Designing a nanobody against RelE

The target is the mRNA interferase RelE from Chlamydiota: MTKKYKIEFNKKCLKDLKKIPPVFRNQIQEKVGQLAGNPRLEGFKKLQGSKKIPLYRVRCGDYRIVYVVNDDVLLILILEIGHRSTIYRNF

The starting nanobody, numbered sequentially along its chain: QVQLQESGGGLVQAGGSLRLSCTTSGLTGYPYILSWFRQAPGEEREFVGAIWGNDGSTDYADSVKGRFTISRDNAKNTFYLQMNSLKTEDTAVYYCAAKVYDLGRPYRISGYWGQGTQVTVSS

The predicted pose of the binder on its target:
């Protein structure tokens, strides 16, 4: 990978990250750093009739990192980080 | 307005199969996650599995992994929960839910639930 993306976090996401136990928080931060070099780490698939801004996910143990990618300005915006047991109903 | 309606519930013998449907409206143009939950009497609503609207990737609870499969038919705006090797423990009301991301200003996450469909697994 020759391009490096800028990582930005949603404000609420930074707040939620502080609630995650330090061991898992460190693993999540390492995974987020990997996204800067490759925003599509595994299994990217664009659906037929794709959206303007697709929603991506990576897994970090039992945690999920939800983000969007803007290739025009090389930006990754981290929208949510949460445990797989709660993230799908956290709305 | 997002609306979700489940169908396909019923009575099935243990070891059997059943396919639930979730017909959706109002999701076009938004990134979203479609999830299935279930609730047995006297219990809290339990996550079953999810499918991501943009790339079709899935996530499942450990209790159903390998037995249940989520799929979609974009032409019909319908999502499916294929339930195989059913157990009496799978008896519950099954709900579909949509987590919808409005990436505008202000940024907003909204959630929507269907009415539920009963699945009863007899021994």
């Amino acid at each position: 990978m020759t391009k490096k993306y800028k990582i930005e976090f949603n404000k609420k996401c930074l707040k939620d990250l502080k609630k995650i136990p330090p061991v898992f928080r460190n693993q999540i931060q390492e995974k987020v750093g990997q996204l800067a070099g490759n925003p599509r780490l595994e299994g990217f698939k664009k659906l037929q009739g794709s959206k303007k801004i697709p929603l991506y996910r990576v897994r970090c143990g039992d945690y999920r990192i939800v983000y969007v990618v803007n290739d025009d300005v090389l930006l990754i915006l981290i929208l949510e980080i949460g445990h797989r047991s709660t993230i799908y109903r956290n709305f | 307005q997002v609306q979700l309606q489940e169908s396909g519930g019923g009575l099935v013998q243990a070891g059997g199969s059943l396919r639930l449907s979730c017909t959706t409206s109002g999701l076009t143009g938004y990134p979203y996650i479609l999830s299935w939950f279930r609730q047995a009497p006297g219990e809290e609503r339990e996550f079953v599995g999810a499918i991501w609207g943009n790339d079709g990737s899935t996530d499942y609870a450990d209790s159903v992994k390998g037995r249940f499969t989520i799929s979609r038919d974009n032409a019909k705006n319908t999502f499916y929960l294929q339930m195989n090797s059913l157990k009496t423990e799978d008896t519950a009301v099954y709900y579909c839910a949509a987590k919808v991301y409005d990436l505008g200003r202000p940024y907003r996450i909204s959630g929507y639930w269907g009415q539920g469909t009963q699945v009863t697994v007899s021994s």

Every structure and binding outcome here is a computer prediction, not a measurement.

1. We begin with A50M and N54F in the binder's CDR2 and Y107L in CDR3, which together make for a worse predicted binder. N54 hydrogen-bonds to the backbone of target L55; phenylalanine cannot, and lies against target K46 instead. M50 and L107 keep their predecessors' partners, but the pose shifts and binder S57 loses its hydrogen bond to target R57. We keep the starting design.

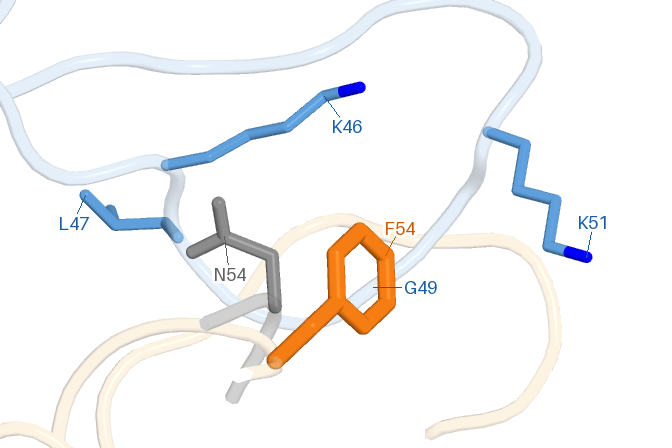
N54F near target K46, L47 and G49, with the old binder laid onto the new pose, the old side chain gray, the new one orange and target residues blue. Only one of the repeated predictions is pictured each time, with dashes for its possible hydrogen bonds; the description keeps to bonds found in a majority of the models.

2. Next, I33L in CDR1, A50F in CDR2 and Y101W in CDR3 should sharply lower affinity in silico. Binder I33 and A50 normally rest against target Y88, while Y101 lies on target L55 and V66 and hydrogen-bonds to E80. The mutant has no reliable pose, so crowding by the larger rings is only a guess.

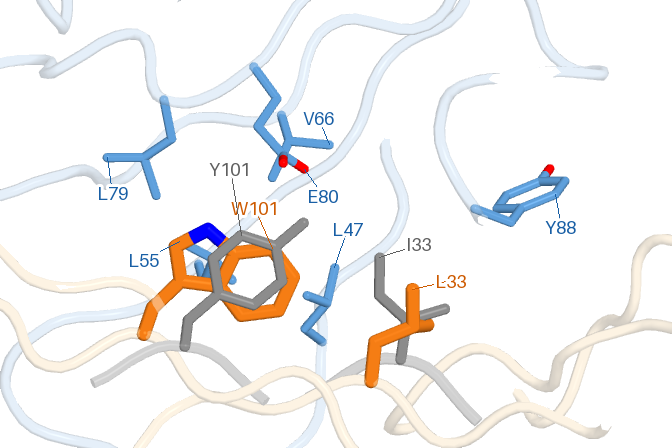
Y101W and I33L with target L55, V66, E80 and Y88.

3. With S110Y in CDR3, the modelled complex is likely tighter than with the running best. Serine and tyrosine both only graze target F91, so the contacts do not explain the gain. This mutant becomes the running best.

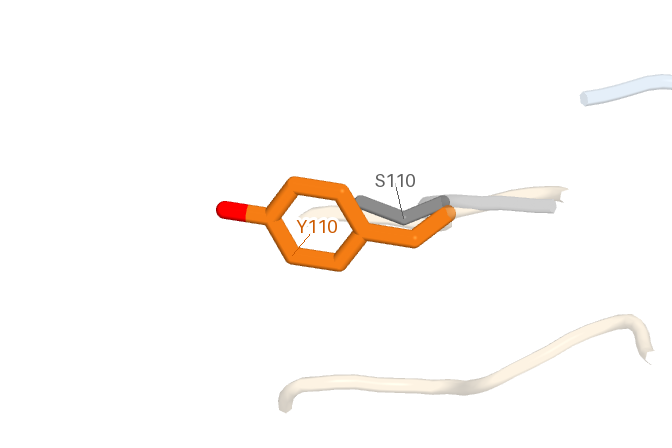
S110Y, with no target residue close enough to be drawn.

4. Now take W52F and N54S in CDR2, with I109S in CDR3. Their predicted effect on binding is a large reduction. F52 still lies against target R57 and Y88 and reaches further neighbours, but lacks the ring NH with which tryptophan can hydrogen-bond to Y88. S54 gains a hydrogen bond to the target's L55 backbone, while S109 gives up isoleucine's packing against target E80 and F91. The losses apparently outweigh the gains, though we cannot single out a substitution.

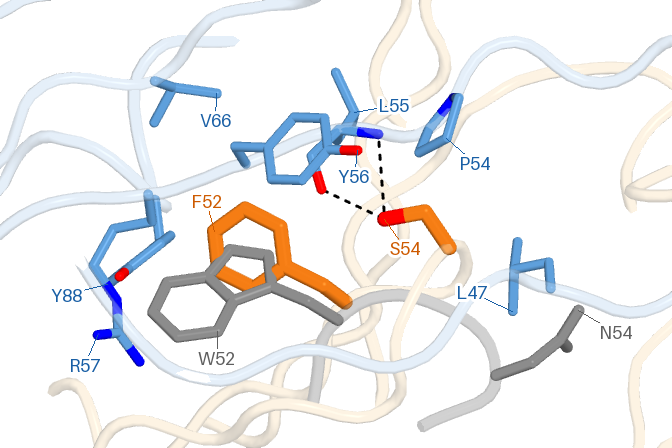
W52F and N54S near target L55, R57 and Y88, with the old binder laid onto the new pose.

5. With Y110L in CDR3, the target is predicted to be engaged less well than by the running best. Leucine brushes target F91 just as tyrosine does, so again the contacts offer no explanation. Tyrosine, favored over both serine and leucine, stays.

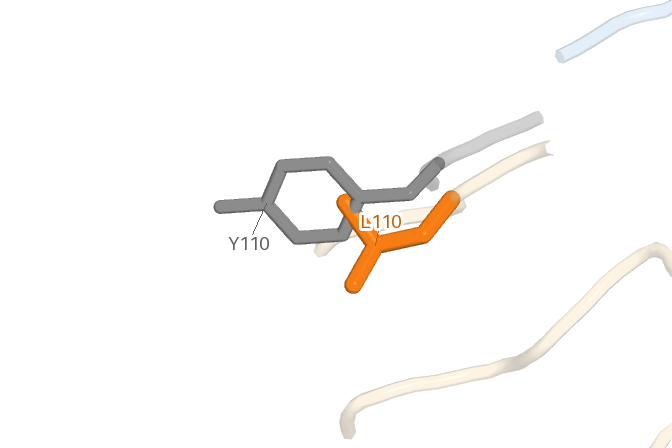
Y110L, with no target residue near enough to appear.

6. Compared with the running best, the binder carrying Y110S and G111A in CDR3 shows a large predicted loss of affinity. Both positions sit at the fringe of target F91, and no dependable pose remains. Notice that Y110S merely restores the starting serine, which did support a pose. That points to G111A: perhaps the loop needs glycine's flexibility, or has no room for a methyl group.

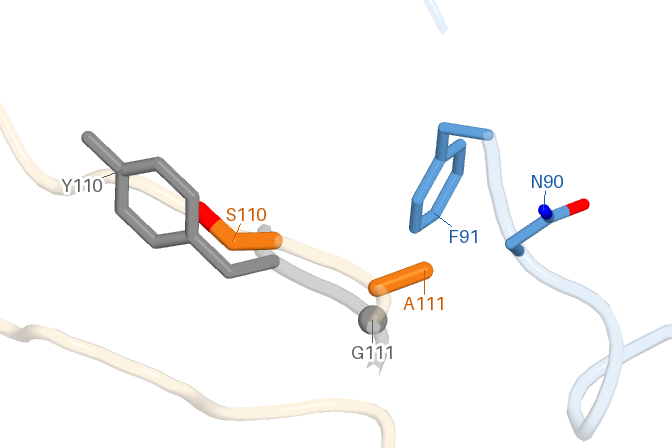
G111A and Y110S beside target N90 and F91.

7. Combining T28A in CDR1, A50F in CDR2 and G111W in CDR3 makes for a far worse predicted binder, with no credible pose. Binder T28 has no lasting target contact, whereas A50 adjoins target Y88 and G111 skirts F91. Enlarging either small residue may obstruct the fit, but this mutant cannot tell us which matters.

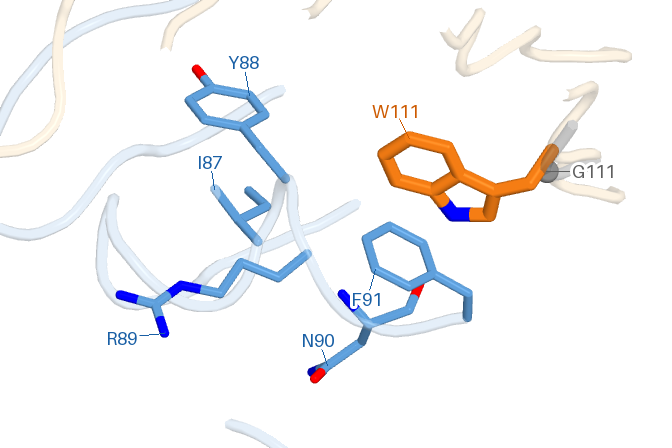
G111W beside the target stretch from I87 to F91.

8. In silico, W52M in CDR2 with K99N and L103W in CDR3 should greatly lower affinity. Binder K99 forms a salt bridge with target E80, hydrogen-bonds to the backbone of I87 and N90, and lies against F91. Asparagine is neutral and much shorter. The mutant also removes the W52 ring from target Y88 and adds bulk near target I53 and L79. With no convincing pose, the causes remain entangled.

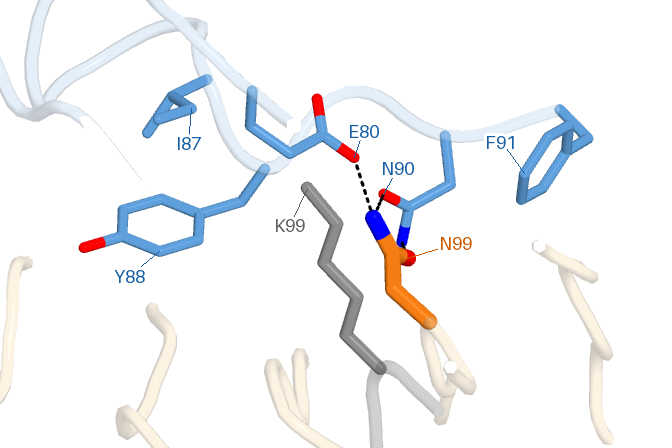
K99N among target E80, I87, N90 and F91.

9. With K99R alone in CDR3, the modelled complex is likely far looser than with the running best, and no pose can be trusted. Arginine keeps the positive charge, so charge is not enough. Presumably lysine's compact ammonium group fits between target E80 and the backbone of I87 and N90 in a way that a broad, flat guanidinium cannot.

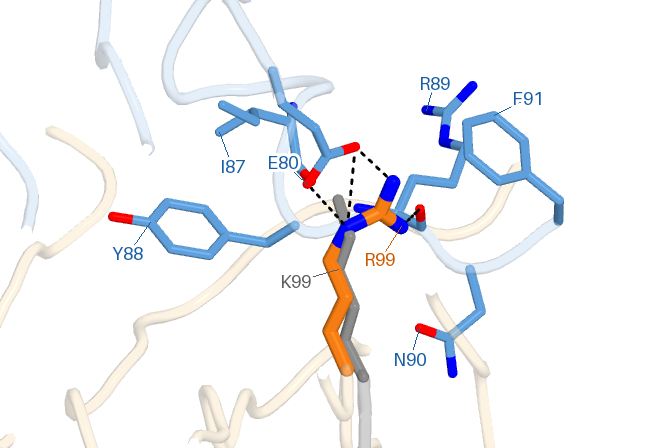
K99R among target E80, I87, N90 and F91.

10. For D59N in CDR2, the predicted effect on binding is a large reduction. Binder D59 makes a salt bridge with target R64 and both hydrogen-bonds to and leans on Y88. Asparagine is nearly the same size but uncharged, and the mutant finds no reliable pose. We can infer that this arginine-rich patch needs the carboxylate.

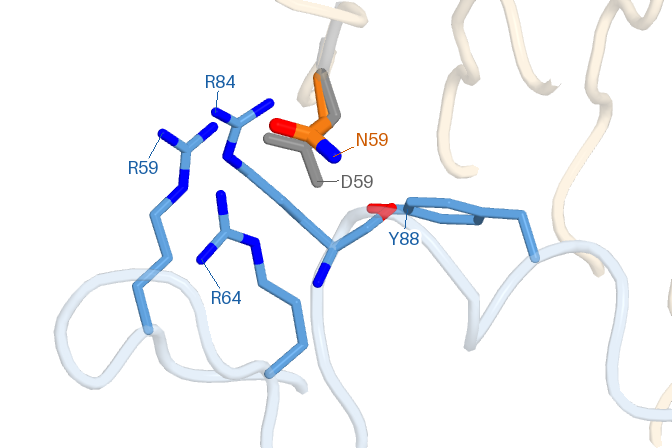
D59N near target R59, R64, R84 and Y88, with the mutant laid onto the earlier design's pose.

11. With K99H, Y107I and Y112L, all in CDR3, the target is predicted to be engaged far less well. I107 still meets target L79, and L112, like the tyrosine, only grazes F91. H99 reaches target E80 with a hydrogen bond, but the salt bridge and the bonds to the I87 and N90 backbone are gone. That is the likeliest cause, in line with K99R, although it is not isolated here.

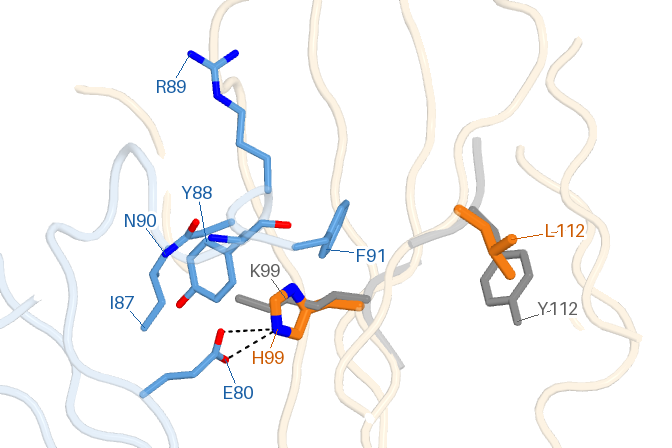
K99H and Y112L near target E80, N90 and F91.

12. The binder carrying Y101I in CDR3 shows a large loss of predicted affinity and no dependable pose. Tyrosine does double duty here, laying its ring on target L55 and V66 and offering its hydroxyl to E80. A short, branched isoleucine cannot make that hydrogen bond and probably covers the nonpolar patch less well.

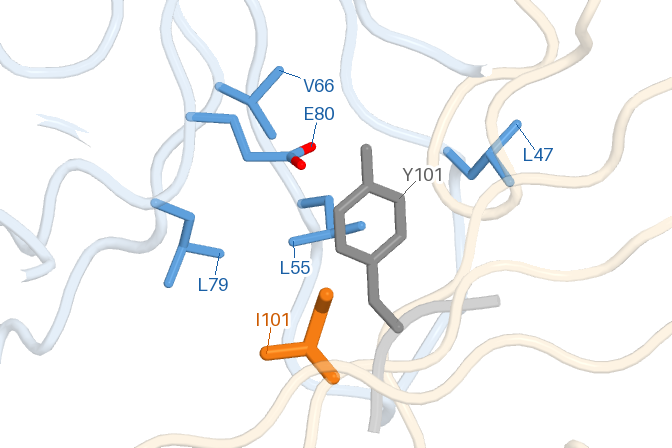
Y101I facing target L55, V66 and E80.

13. Pairing P31S in CDR1 with L103M in CDR3 makes for a better predicted binder. S31 keeps proline's contact with target L55. Where leucine hardly reached, the longer, flexible M103 settles against target I53, L55 and L79. Backbone hydrogen bonds also appear between binder Y30 and target S50, and between binder W52 and target Q48, perhaps because removing proline frees CDR1. Binder I109 loses touch with target E80. Either substitution could account for the gain, and we carry both forward.

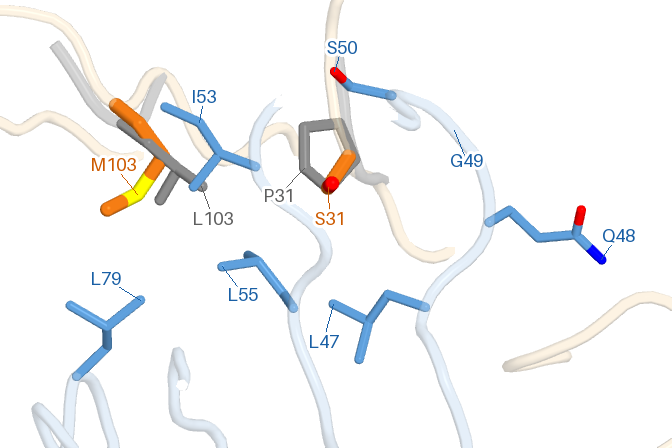
P31S and L103M with target L47 to S50, I53, L55 and L79.

14. In silico, W52G in CDR2 should lower affinity. By now the tryptophan spans target L47, R57, R64, V66 and Y88, with hydrogen bonds to Y88 and the Q48 backbone. Glycine holds none of these contacts. A pose survives, but the lost ring surface probably explains the decline, so W52 stays.

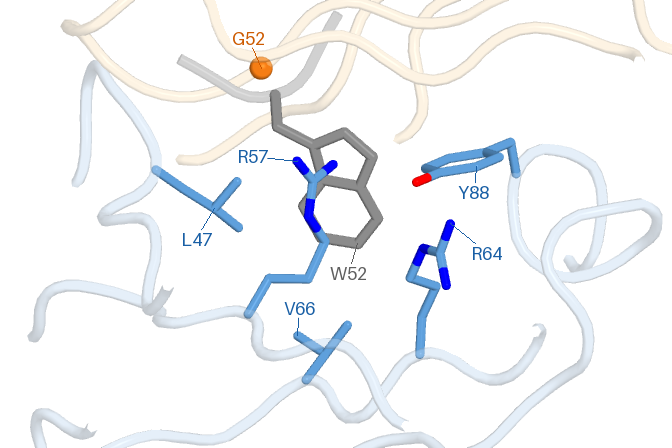
W52G facing target L47, R57, R64, V66 and Y88.

15. With G53Q in CDR2 and Y101L in CDR3, the modelled complex is likely looser than with the running best. Q53 merely brushes target K52. L101 meets target I53 and L55, but gives up tyrosine's contacts with L47 and V66 and its hydrogen bond to E80. The pose shifts, and CDR1 loses its backbone bonds to target Q48 and S50. This fits a preference for tyrosine at 101, though G53Q may contribute.

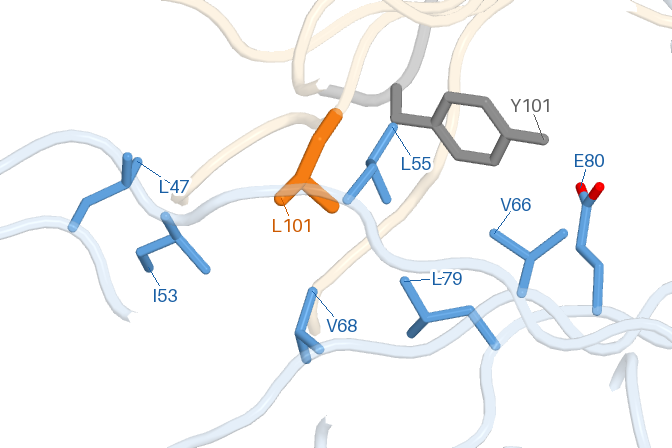
Y101L near target L47, I53, L55, V66 and E80.

16. For S31N in CDR1, with G53D and T58D in CDR2, the predicted effect on binding is an improvement. N31 adds packing against target L47, and its amide hydrogen-bonds to the backbone of Q48 and S50. D53 forms a salt bridge with target K45, where glycine had only glancing contacts. D58 keeps threonine's backbone bond to target R59 and adds salt bridges with R57 and R59. Acids plausibly suit this basic surface, but the credit belongs to the set, which we keep.

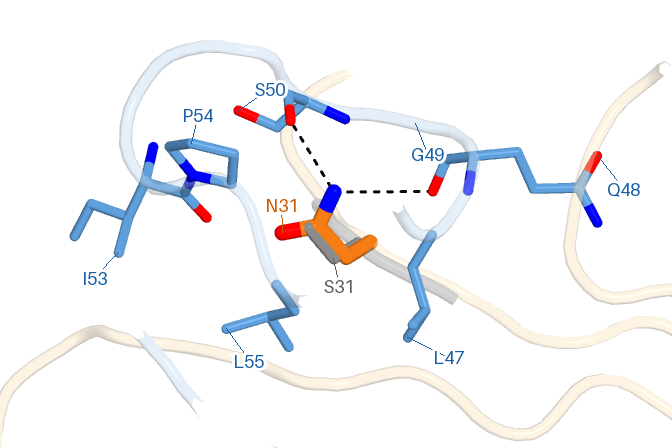
S31N beside target L47, Q48, S50 and L55.

That last mutant is the best overall, with a confidently modelled interface and much stronger predicted binding than the start. It differs from the start by P31N, G53D, T58D, L103M and S110Y.

Its sequence is: QVQLQESGGGLVQAGGSLRLSCTTSGLTGYNYILSWFRQAPGEEREFVGAIWDNDGSDDYADSVKGRFTISRDNAKNTFYLQMNSLKTEDTAVYYCAAKVYDMGRPYRIYGYWGQGTQVTVSS

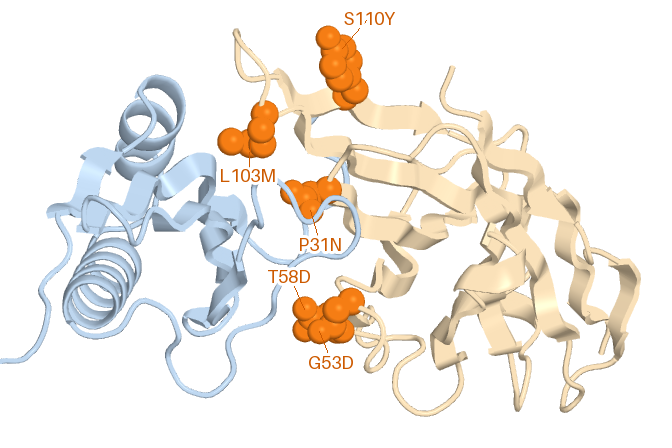
The whole final complex, with the target pale blue, the binder pale orange and side chains that differ from the start as orange spheres.

So what does RelE want from a binder? The predictions favor acids facing its basic residues: binder D59 against target R64 above all, with D53 at K45, D58 at R57 and R59, and framework D62 at R84. Around target E80, they favor lysine specifically at binder position 99 and tyrosine at 101.

They also favor broad nonpolar coverage, with binder W52 spanning target L47 to Y88, framework F37 and F47 against Y88, and W113 against F91. The best design adds a flexible methionine at 103 for target I53, L55 and L79, and an asparagine at 31 that bonds to the backbone of the target's Q48 to S50 loop. Tyrosine is preferred at binder 110, for reasons the contacts leave open.

The predictions argue against neutralizing binder D59, replacing K99 even with arginine, or removing the rings of W52 and Y101. Enlarging G111 looks costly too, as may enlarging A50, although that was only tried alongside other substitutions.